The target was a phycobilisome protein from Bacillaceae.

Target sequence: MKLSHPIENVLDEVVEEIYKAYPSLQEDYGETGKIKCREDNQHHLDHLLTAYQVGQTKVFLDYSLWLNNVLTTRGMKGEHLRFNFEKLYDAIQDKLPIEQQVFYQQCLKKAIYELELS

Starting nanobody, numbered sequentially along the chain: QVQLVESGGGSAQPGGSLRLSCAVSGSIPHIASMGWFRQAPGKQRELVARINRSDGSTNYADSVKGRFTISRDNGWNTVYLQSNSLKPEDSAVYYCNVVKNEGGFTSLEDYWGQGTQVTVSS

The predicted pose of the binder on its target:
Amino acid sequence: MKLSHPIENVLDEVVEEIYKAYPSLQEDYGETGKIKCREDNQHHLDHLLTAYQVGQTKVFLDYSLWLNNVLTTRGMKGEHLRFNFEKLYDAIQDKLPIEQQVFYQQCLKKAIYELELS
Amino acid sequence: QVQLVESGGGSAQPGGSLRLSCAVSGSIPHIASMGWFRQAPGKQRELVARINRSDGSTNYADSVKGRFTISRDNGWNTVYLQSNSLKPEDSAVYYCNVVKNEGGFTSLEDYWGQGTQVTVSS
Repeated sequence: MKLSHPIENVLDEVVEEIYKAYPSLQEDYGETGKIKCREDNQHHLDHLLTAYQVGQTKVFLDYSLWLNNVLTTRGMKGEHLRFNFEKLYDAIQDKLPIEQQVFYQQCLKKAIYELELS
Repeated sequence: QVQLVESGGGSAQPGGSLRLSCAVSGSIPHIASMGWFRQAPGKQRELVARINRSDGSTNYADSVKGRFTISRDNGWNTVYLQSNSLKPEDSAVYYCNVVKNEGGFTSLEDYWGQGTQVTVSS
């Protein structure tokens, strides 16, 4: 039986699913790109944890809208952050304590909806 | 090492024009945008203009709209700022900026030039 940290398993899956959906990322960015992608998703999880600890999904929504504005004004497409959150939503499933999973997935669903409207 | 090399700065009279150029020395893969910032003495660095690679869209500071035009070559190796109808308040050090995508949807790296002085006589 392999013992591992639940957050590490979430990060492994989200990075893998992003690179699977966009196969050119490996060719274009290599393993360094996966490391950066993993670091970014750790930041998202840190903000989810903050929102969970204060019990307010708005904390994560505000972060998400701010981040989308920063990225899109610097030339990134808004659909990419939304896609990242969709894969993070999936990667969380059955990997965290149920109360935390439900809260994180609620935060991500709200953020995905608002990013779609923008 | 990659360097951004600005040129085209200098002195101008009010109402005059300058064309700034910034060439990438080396290779920056996966550029997301190119732009120009400026900083006058005692002020914070501010965005002047940016052009986005994904859709070609541009952003300008309100103070330069209609007077300045950002453009780039087809290969994204050089970015230009055509600065028309210059005013004394346009005097500043102008910095080239290139933004690189680092392999995620949320990882960006900034590259900065050393700056070129633009001085508009009062």

All structures and binding effects described here were predicted by computation, and none is an experimental finding.

## Variant 1: S107→V

In the starting design, the first parent, binder residue S107 in CDR3 hydrogen-bonded to target D40 through both backbone and side chain. The S107→V swap was predicted to hurt binding and was dropped. The variant could not be placed reliably on the target, so its contacts were unknown. Valine has no hydroxyl, and losing that bond to D40 was a plausible cause.

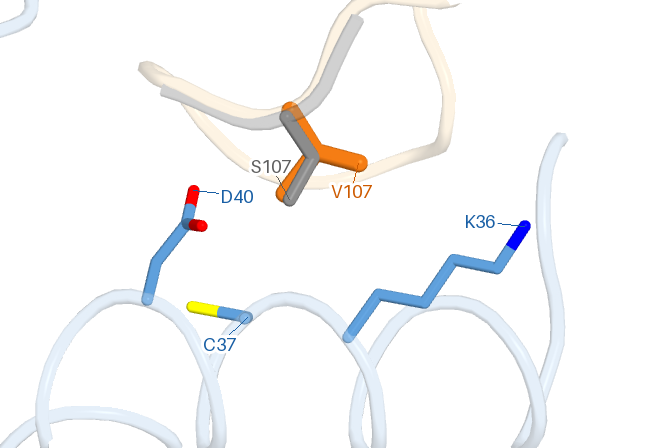
S107→V near target K36, C37 and D40, with the old side chain gray, the new one orange and target residues blue. Only one of the repeated predictions is pictured each time, with dashes for its possible hydrogen bonds; the text counts only contacts that most of the models share.

## Variant 2: G103→Y

G103, also in CDR3, made a backbone hydrogen bond to target Y19. Against the target, the G103→Y form was predicted to perform worse than the parent, so glycine stayed. No dependable model of the complex emerged. Glycine permits tight turns and close approaches, either of which a bulky ring might have hindered.

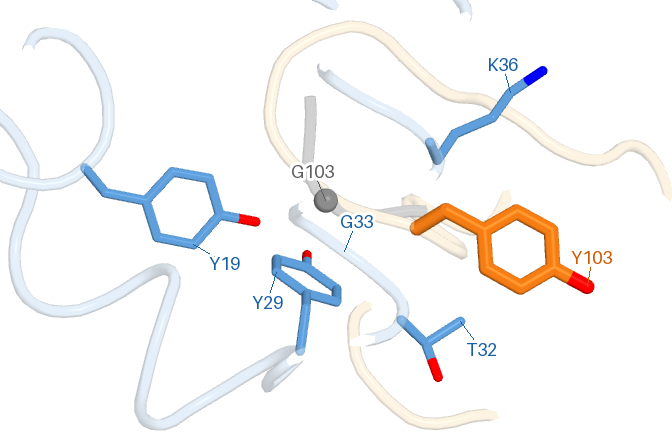
G103→Y with target Y19, Y29, G33 and K36.

## Variant 3: K100→R and T106→S

In CDR3, K100 had no consistent partner, while T106 hydrogen-bonded to target D40 and lay against D40, H44 and L71. The variant carrying K100→R and T106→S was predicted to bind more strongly and became the parent.

R100 only grazed target Y29. S106 stayed against target D40, bonded to it through the backbone, and added a hydrogen bond to target H44. Shedding a methyl group may have let the hydroxyl reach the histidine, although this comparison could not separate the two swaps.

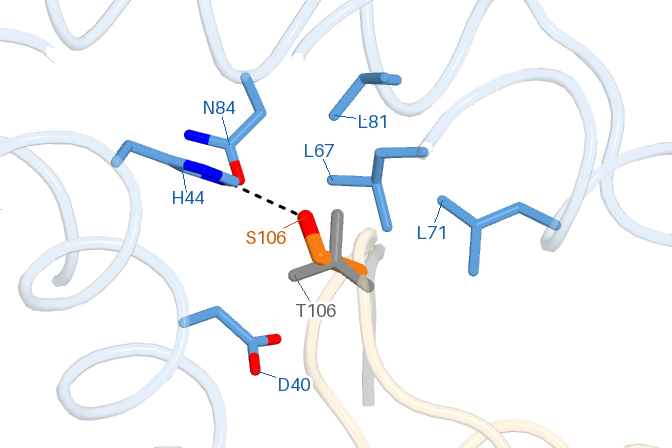
T106→S among target D40, H44 and L71.

## Variant 4: S54→R and F105→P

S54 in CDR2 brushed target G75 and K77, whereas F105 in CDR3 nestled among target I18, Y22, H80, F83 and N84. As a result of S54→R and F105→P, predicted affinity fell sharply, and both were discarded.

R54 met target M76 and K77 and bonded to the M76 backbone. P105 no longer reached target Y22 or F83, and neighboring binder S106 shifted its packing from target D40 to L71. Replacing a well-seated aromatic ring with a small, rigid residue was the likelier cause, though neither swap was tested alone.

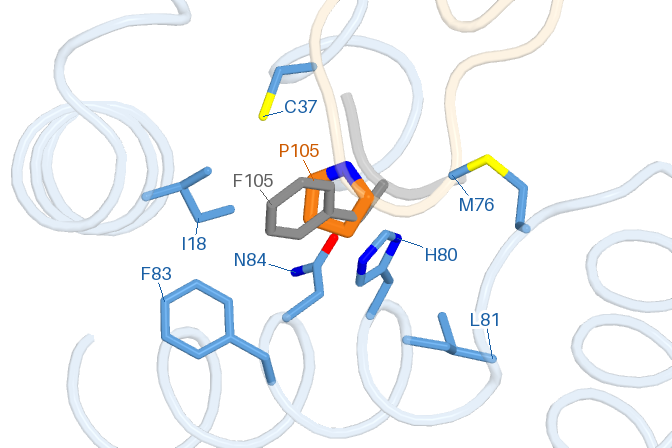
F105→P with target I18, H80, F83 and N84.

## Variant 5: S107→G

S107 still held target D40 through both backbone and hydroxyl. The S107→G swap hurt predicted binding, and serine was kept. Glycine preserved only the backbone bond, and binder S106 lost its packing against D40. Together with the valine result, this suggested that the hydroxyl's bond to the carboxylate mattered in its own right.

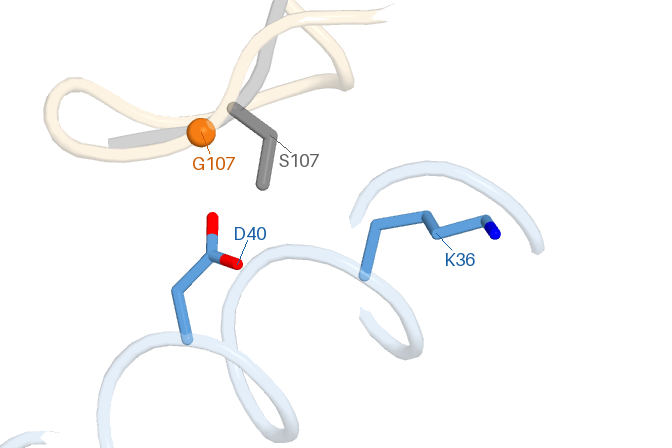
S107→G beside target K36 and D40.

## Variant 6: R50→L

R50 in CDR2 hydrogen-bonded to the backbone of target T73 and rested against target R74. The R50→L form was predicted to perform worse than the parent and was set aside. Leucine kept the R74 contact but could not bond to T73. Binder A32 also lost contact with target G75, and binder S107 lost its backbone bond to target D40, so arginine may have helped position the wider interface.

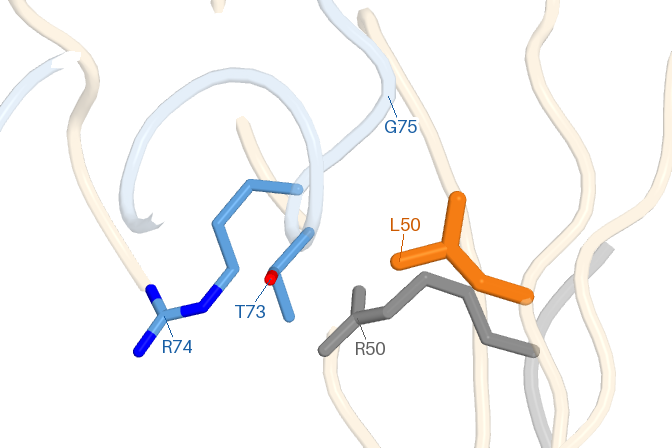
R50→L with target T73, R74 and G75.

## Variant 7: A32→L

A32 in CDR1 sat against G75 in a target loop. When binding was modelled, the A32→L variant bound more strongly than the parent and replaced it.

Leucine touched the same glycine, perhaps covering more of the exposed loop with its larger nonpolar surface. Binder S106 gained a side-chain bond to target D40 and contact with L71, while binder N52 and L108 eased away from target G75 and M76, respectively. Part of the benefit may therefore have been indirect.

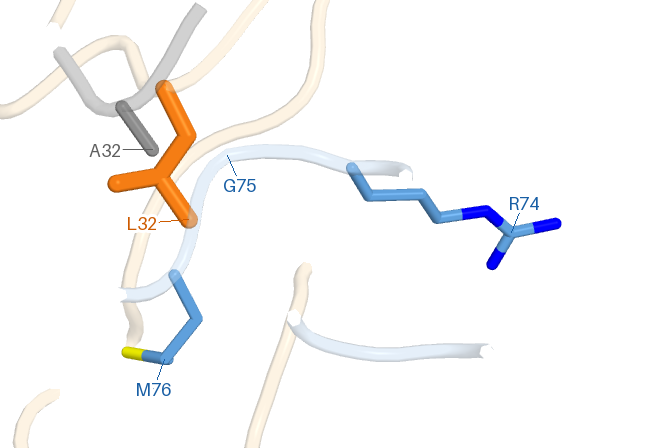
A32→L beside target R74, G75 and M76.

## Variant 8: G104→A and S107→T

G104 in CDR3 lightly touched target C37, D40 and M76, and S107 was bonded to D40 as before. With G104→A and S107→T, computed affinity decreased, and neither was retained.

A104 pressed against target K36 and C37. T107 lay against D40 and kept the backbone bond, but its hydroxyl made none. Binder F105 also lost target F83, and binder S106 lost target L71. Either added methyl group could have displaced this closely fitted loop.

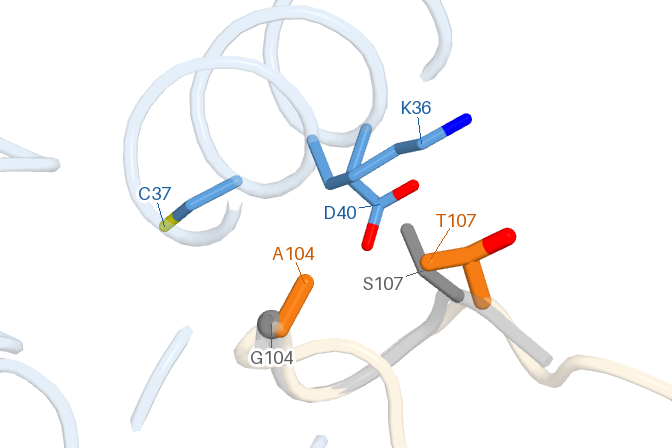
G104→A and S107→T with target K36, C37 and D40.

## Variant 9: L32→N and N101→M

L32 contacted target G75, and N101 in CDR3 lay against target Y29. Together, L32→N and N101→M were predicted to hurt binding, leaving the parent unchanged.

N32 added a hydrogen bond to the G75 backbone, while M101 bonded to Y29 through its own backbone and reached target M76. However, binder S106 exchanged its hold on target D40 and L71 for a bond to N84. That loss may have outweighed the local gains, but it could not be assigned to either swap.

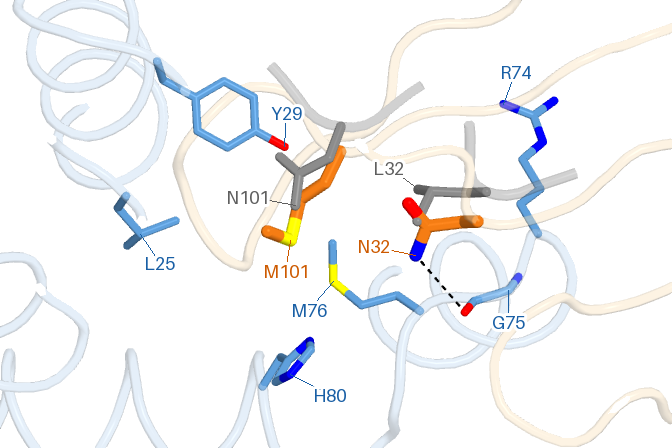
L32→N and N101→M with target Y29, G75 and M76.

## Variant 10: E102→Q

E102 in CDR3 lay alongside target K36 and formed a salt bridge with it. The E102→Q form was predicted to perform on a par with the parent, which was retained. Glutamine kept the contact without the charge pairing. The bridge apparently added little, as often happens when water competes for charged groups.

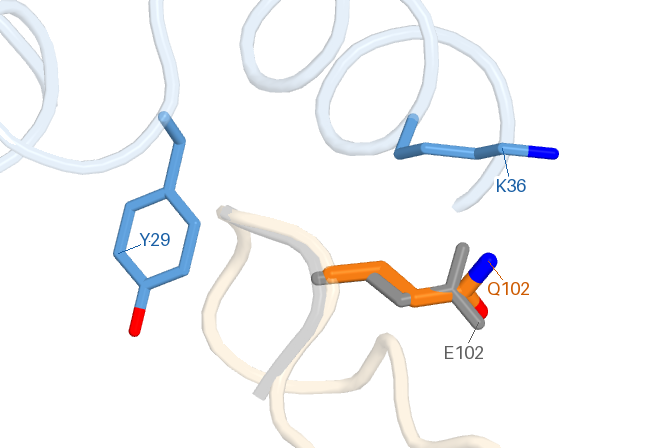
E102→Q near target Y29 and K36.

## Variant 11: S106→T

S106 hydrogen-bonded to target D40 and H44 and touched L71. The S106→T variant, which restored the starting residue, was predicted to bind less strongly than the parent, so serine remained.

Threonine packed more widely, against target D40, H44, L71 and L81, but lost the H44 bond and its own backbone bond to D40. Hydrogen-bond geometry seemed to matter more here than added packing. This single reversal also suggested that serine had contributed to the gain in variant 3.

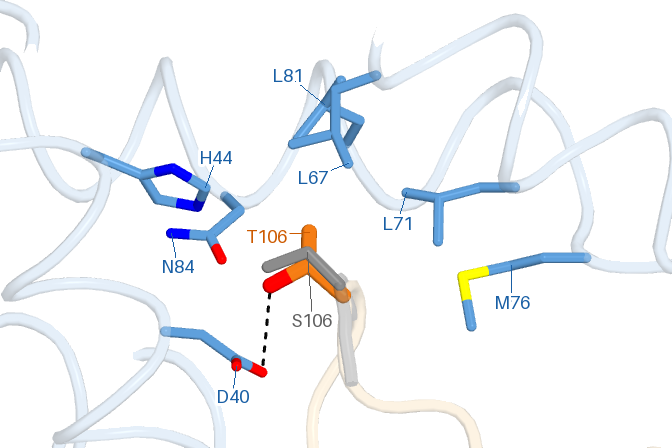
S106→T among target D40, H44, L71 and L81.

## Variant 12: N52→D and L108→Y

N52 in CDR2 skimmed target residues T72 to G75, and L108 in CDR3 leaned on target L71 and R74. As a result of N52→D and L108→Y, predicted affinity decreased, and the pair was dropped.

D52 scarcely reached G75. Y108 kept leucine's partners and added a hydrogen bond to R74, yet binder S106 again gave up target D40 and L71 for N84. The larger ring may have shifted CDR3, although a cost from the new charge at position 52 was also possible.

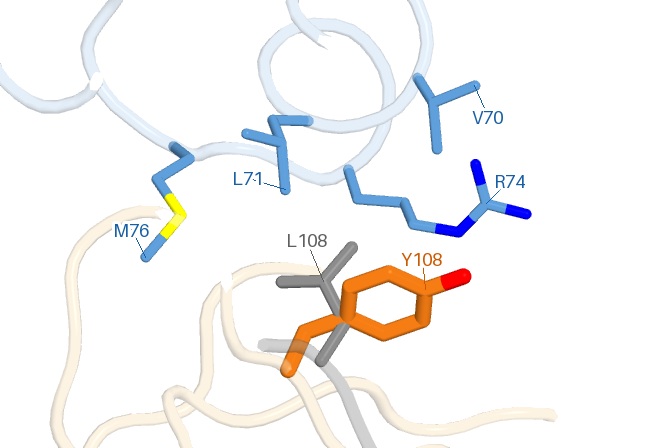
L108→Y with target V70, L71, R74 and M76.

## Variant 13: R50→W and N52→T

R50 now lay against target R74, like charges close together, while N52 remained loosely beside target T72 to G75. Combining R50→W and N52→T hurt predicted binding severely, and the parent stood.

W50 bonded to the T73 backbone but left R74, and T52 settled against G75. Binder S106 lost its backbone bond to target D40 and its contact with L71. Any relief of charge repulsion was apparently outweighed, perhaps by the bulk of tryptophan, though the effects of the swaps were not separated.

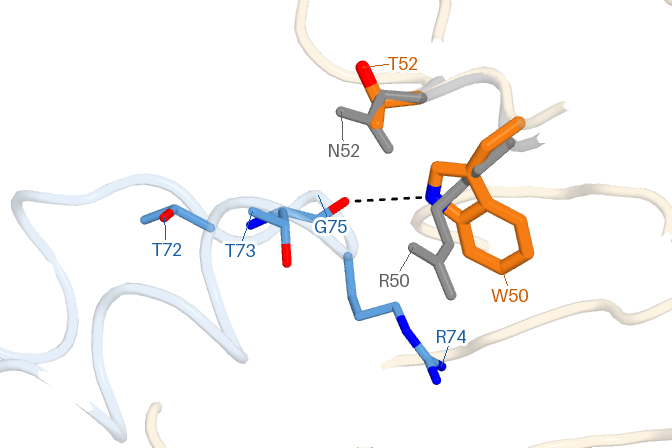
R50→W and N52→T along target T72 to G75.

## Variant 14: N52→I

N52 still made only glancing contact with target T72 to G75. Against the target, the N52→I form was predicted to perform better, and it became the parent. Isoleucine rested against G75 without other evident changes in contacts. A nonpolar side chain probably covered this bare stretch of backbone more favorably than an amide that found no hydrogen bond there.

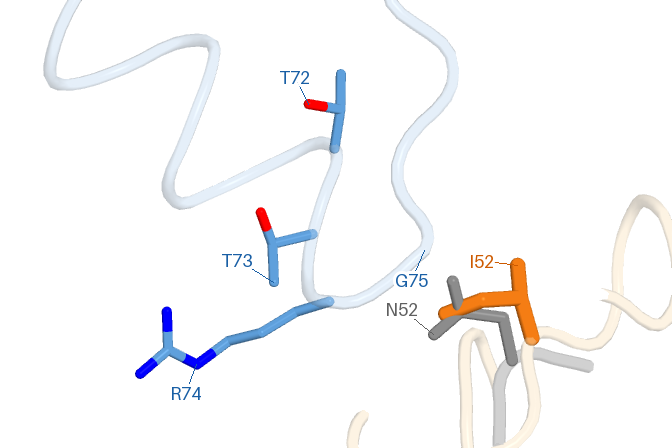
N52→I along target T72 to G75.

## Variant 15: E102→Q

In the new parent, E102 retained its contact and salt bridge with target K36. The E102→Q variant was predicted to bind about as strongly as this parent and was not adopted. Glutamine again lay against K36, supporting the inference that the charge was dispensable.

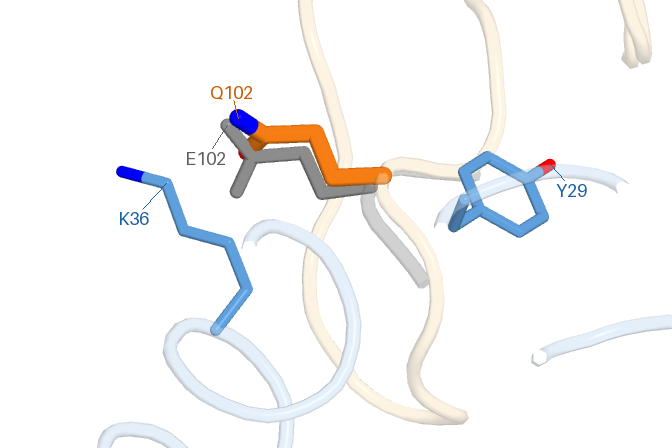
E102→Q with target Y29 and K36.

## Variant 16: S106→M

S106 continued to bond to target D40 and H44 and to touch L71. With S106→M, modelled affinity decreased, and serine was kept. Methionine contacted the same residues but formed no hydrogen bonds. As with threonine, extra packing seemed a poor substitute for well-placed polar contacts.

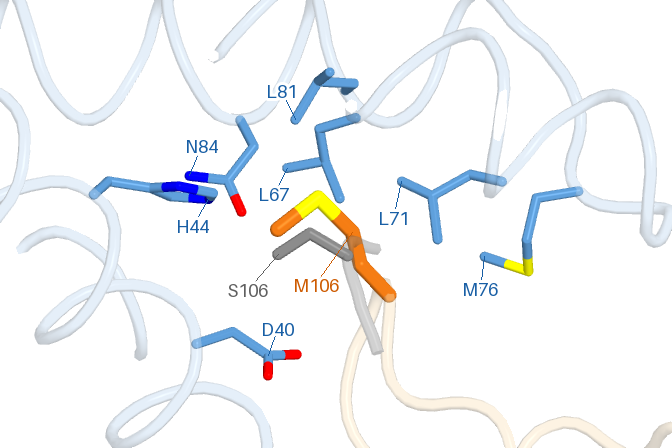
S106→M among target D40, H44 and L71.

## Variant 17: S54→E and G103→Y

S54 lay at the fringe of target G75 and K77, and the G103 backbone bonded to target Y19. The S54→E and G103→Y swaps were predicted to hurt binding greatly and were rejected.

E54 contacted K77. Y103 lost the Y19 bond, lay across target G33, K36, C37 and D40, and hydrogen-bonded to D40, while binder S106 lost its backbone bond to that aspartate. Intrusion by tyrosine would agree with variant 2, although glutamate may have added to the damage.

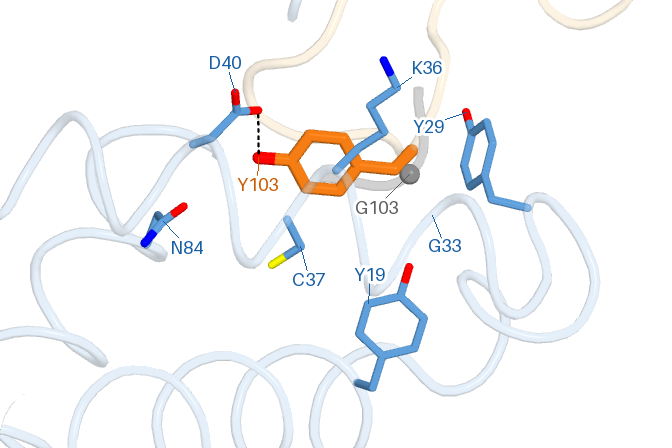
G103→Y with target Y19, G33, K36, C37 and D40.

## Variant 18: L32→Y

L32 by now covered target G75 and M76. The L32→Y form was predicted to perform far worse than the parent, so leucine stayed. Tyrosine kept both contacts and even added a hydrogen bond to the G75 backbone, so the contacts did not explain the loss. Its ring may have been too large to fit without strain.

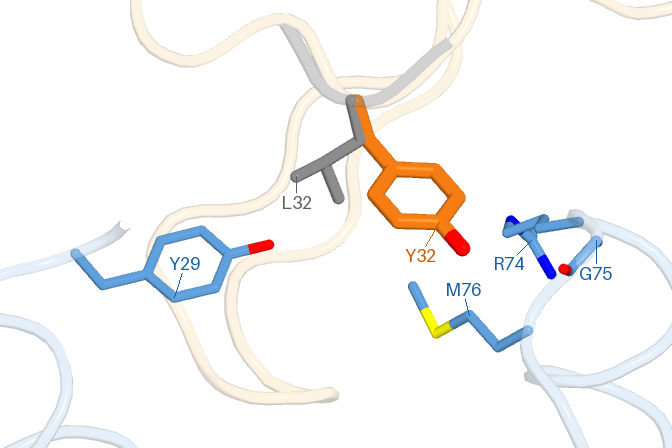
L32→Y near target Y29, R74, G75 and M76, with the old binder overlaid on the new pose.

## The resulting design

The best design was variant 14, which carried A32→L, N52→I, K100→R and T106→S. It was predicted to bind far better than the starting nanobody, with moderate confidence in the modelled interface.

Final sequence: QVQLVESGGGSAQPGGSLRLSCAVSGSIPHILSMGWFRQAPGKQRELVARIIRSDGSTNYADSVKGRFTISRDNGWNTVYLQSNSLKPEDSAVYYCNVVRNEGGFSSLEDYWGQGTQVTVSS

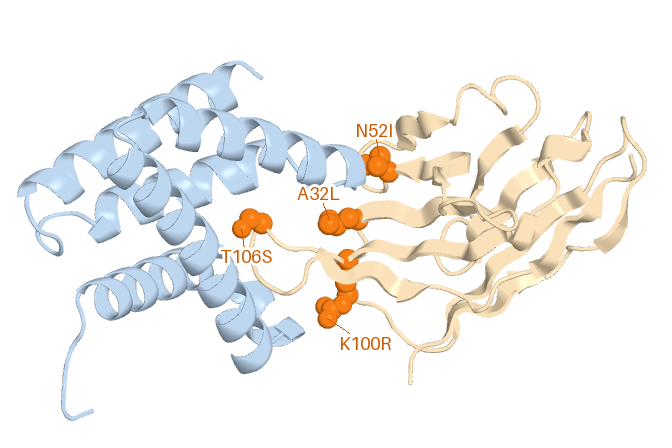
The whole final complex, with the target pale blue, the binder pale orange and side chains that differ from the start as orange spheres.

The predictions favored a closely fitted CDR3. Serines at binder positions 106 and 107 supplied hydrogen bonds to target D40, with S106 also reaching H44. Around them, the best design kept glycine at 103 and 104, leucine at 108 against target L71 and R74, and an aromatic F105 among target I18, Y22, L25, H80, F83 and N84, although positions 104, 105 and 108 were varied only in pairs. Binder H30, R100 and N101 engaged target Y29, but their individual worth was not established, and the charge at 102 appeared optional.

Near target G75, the predictions favored medium-sized aliphatic side chains, leucine at binder position 32 and isoleucine at 52, with arginine retained at 50 despite nearby target R74. They disfavored tyrosine at 32 or 103 and every tested replacement of the two serines. New contacts were generally poor bargains when they came at the expense of the hydrogen bonds to target D40.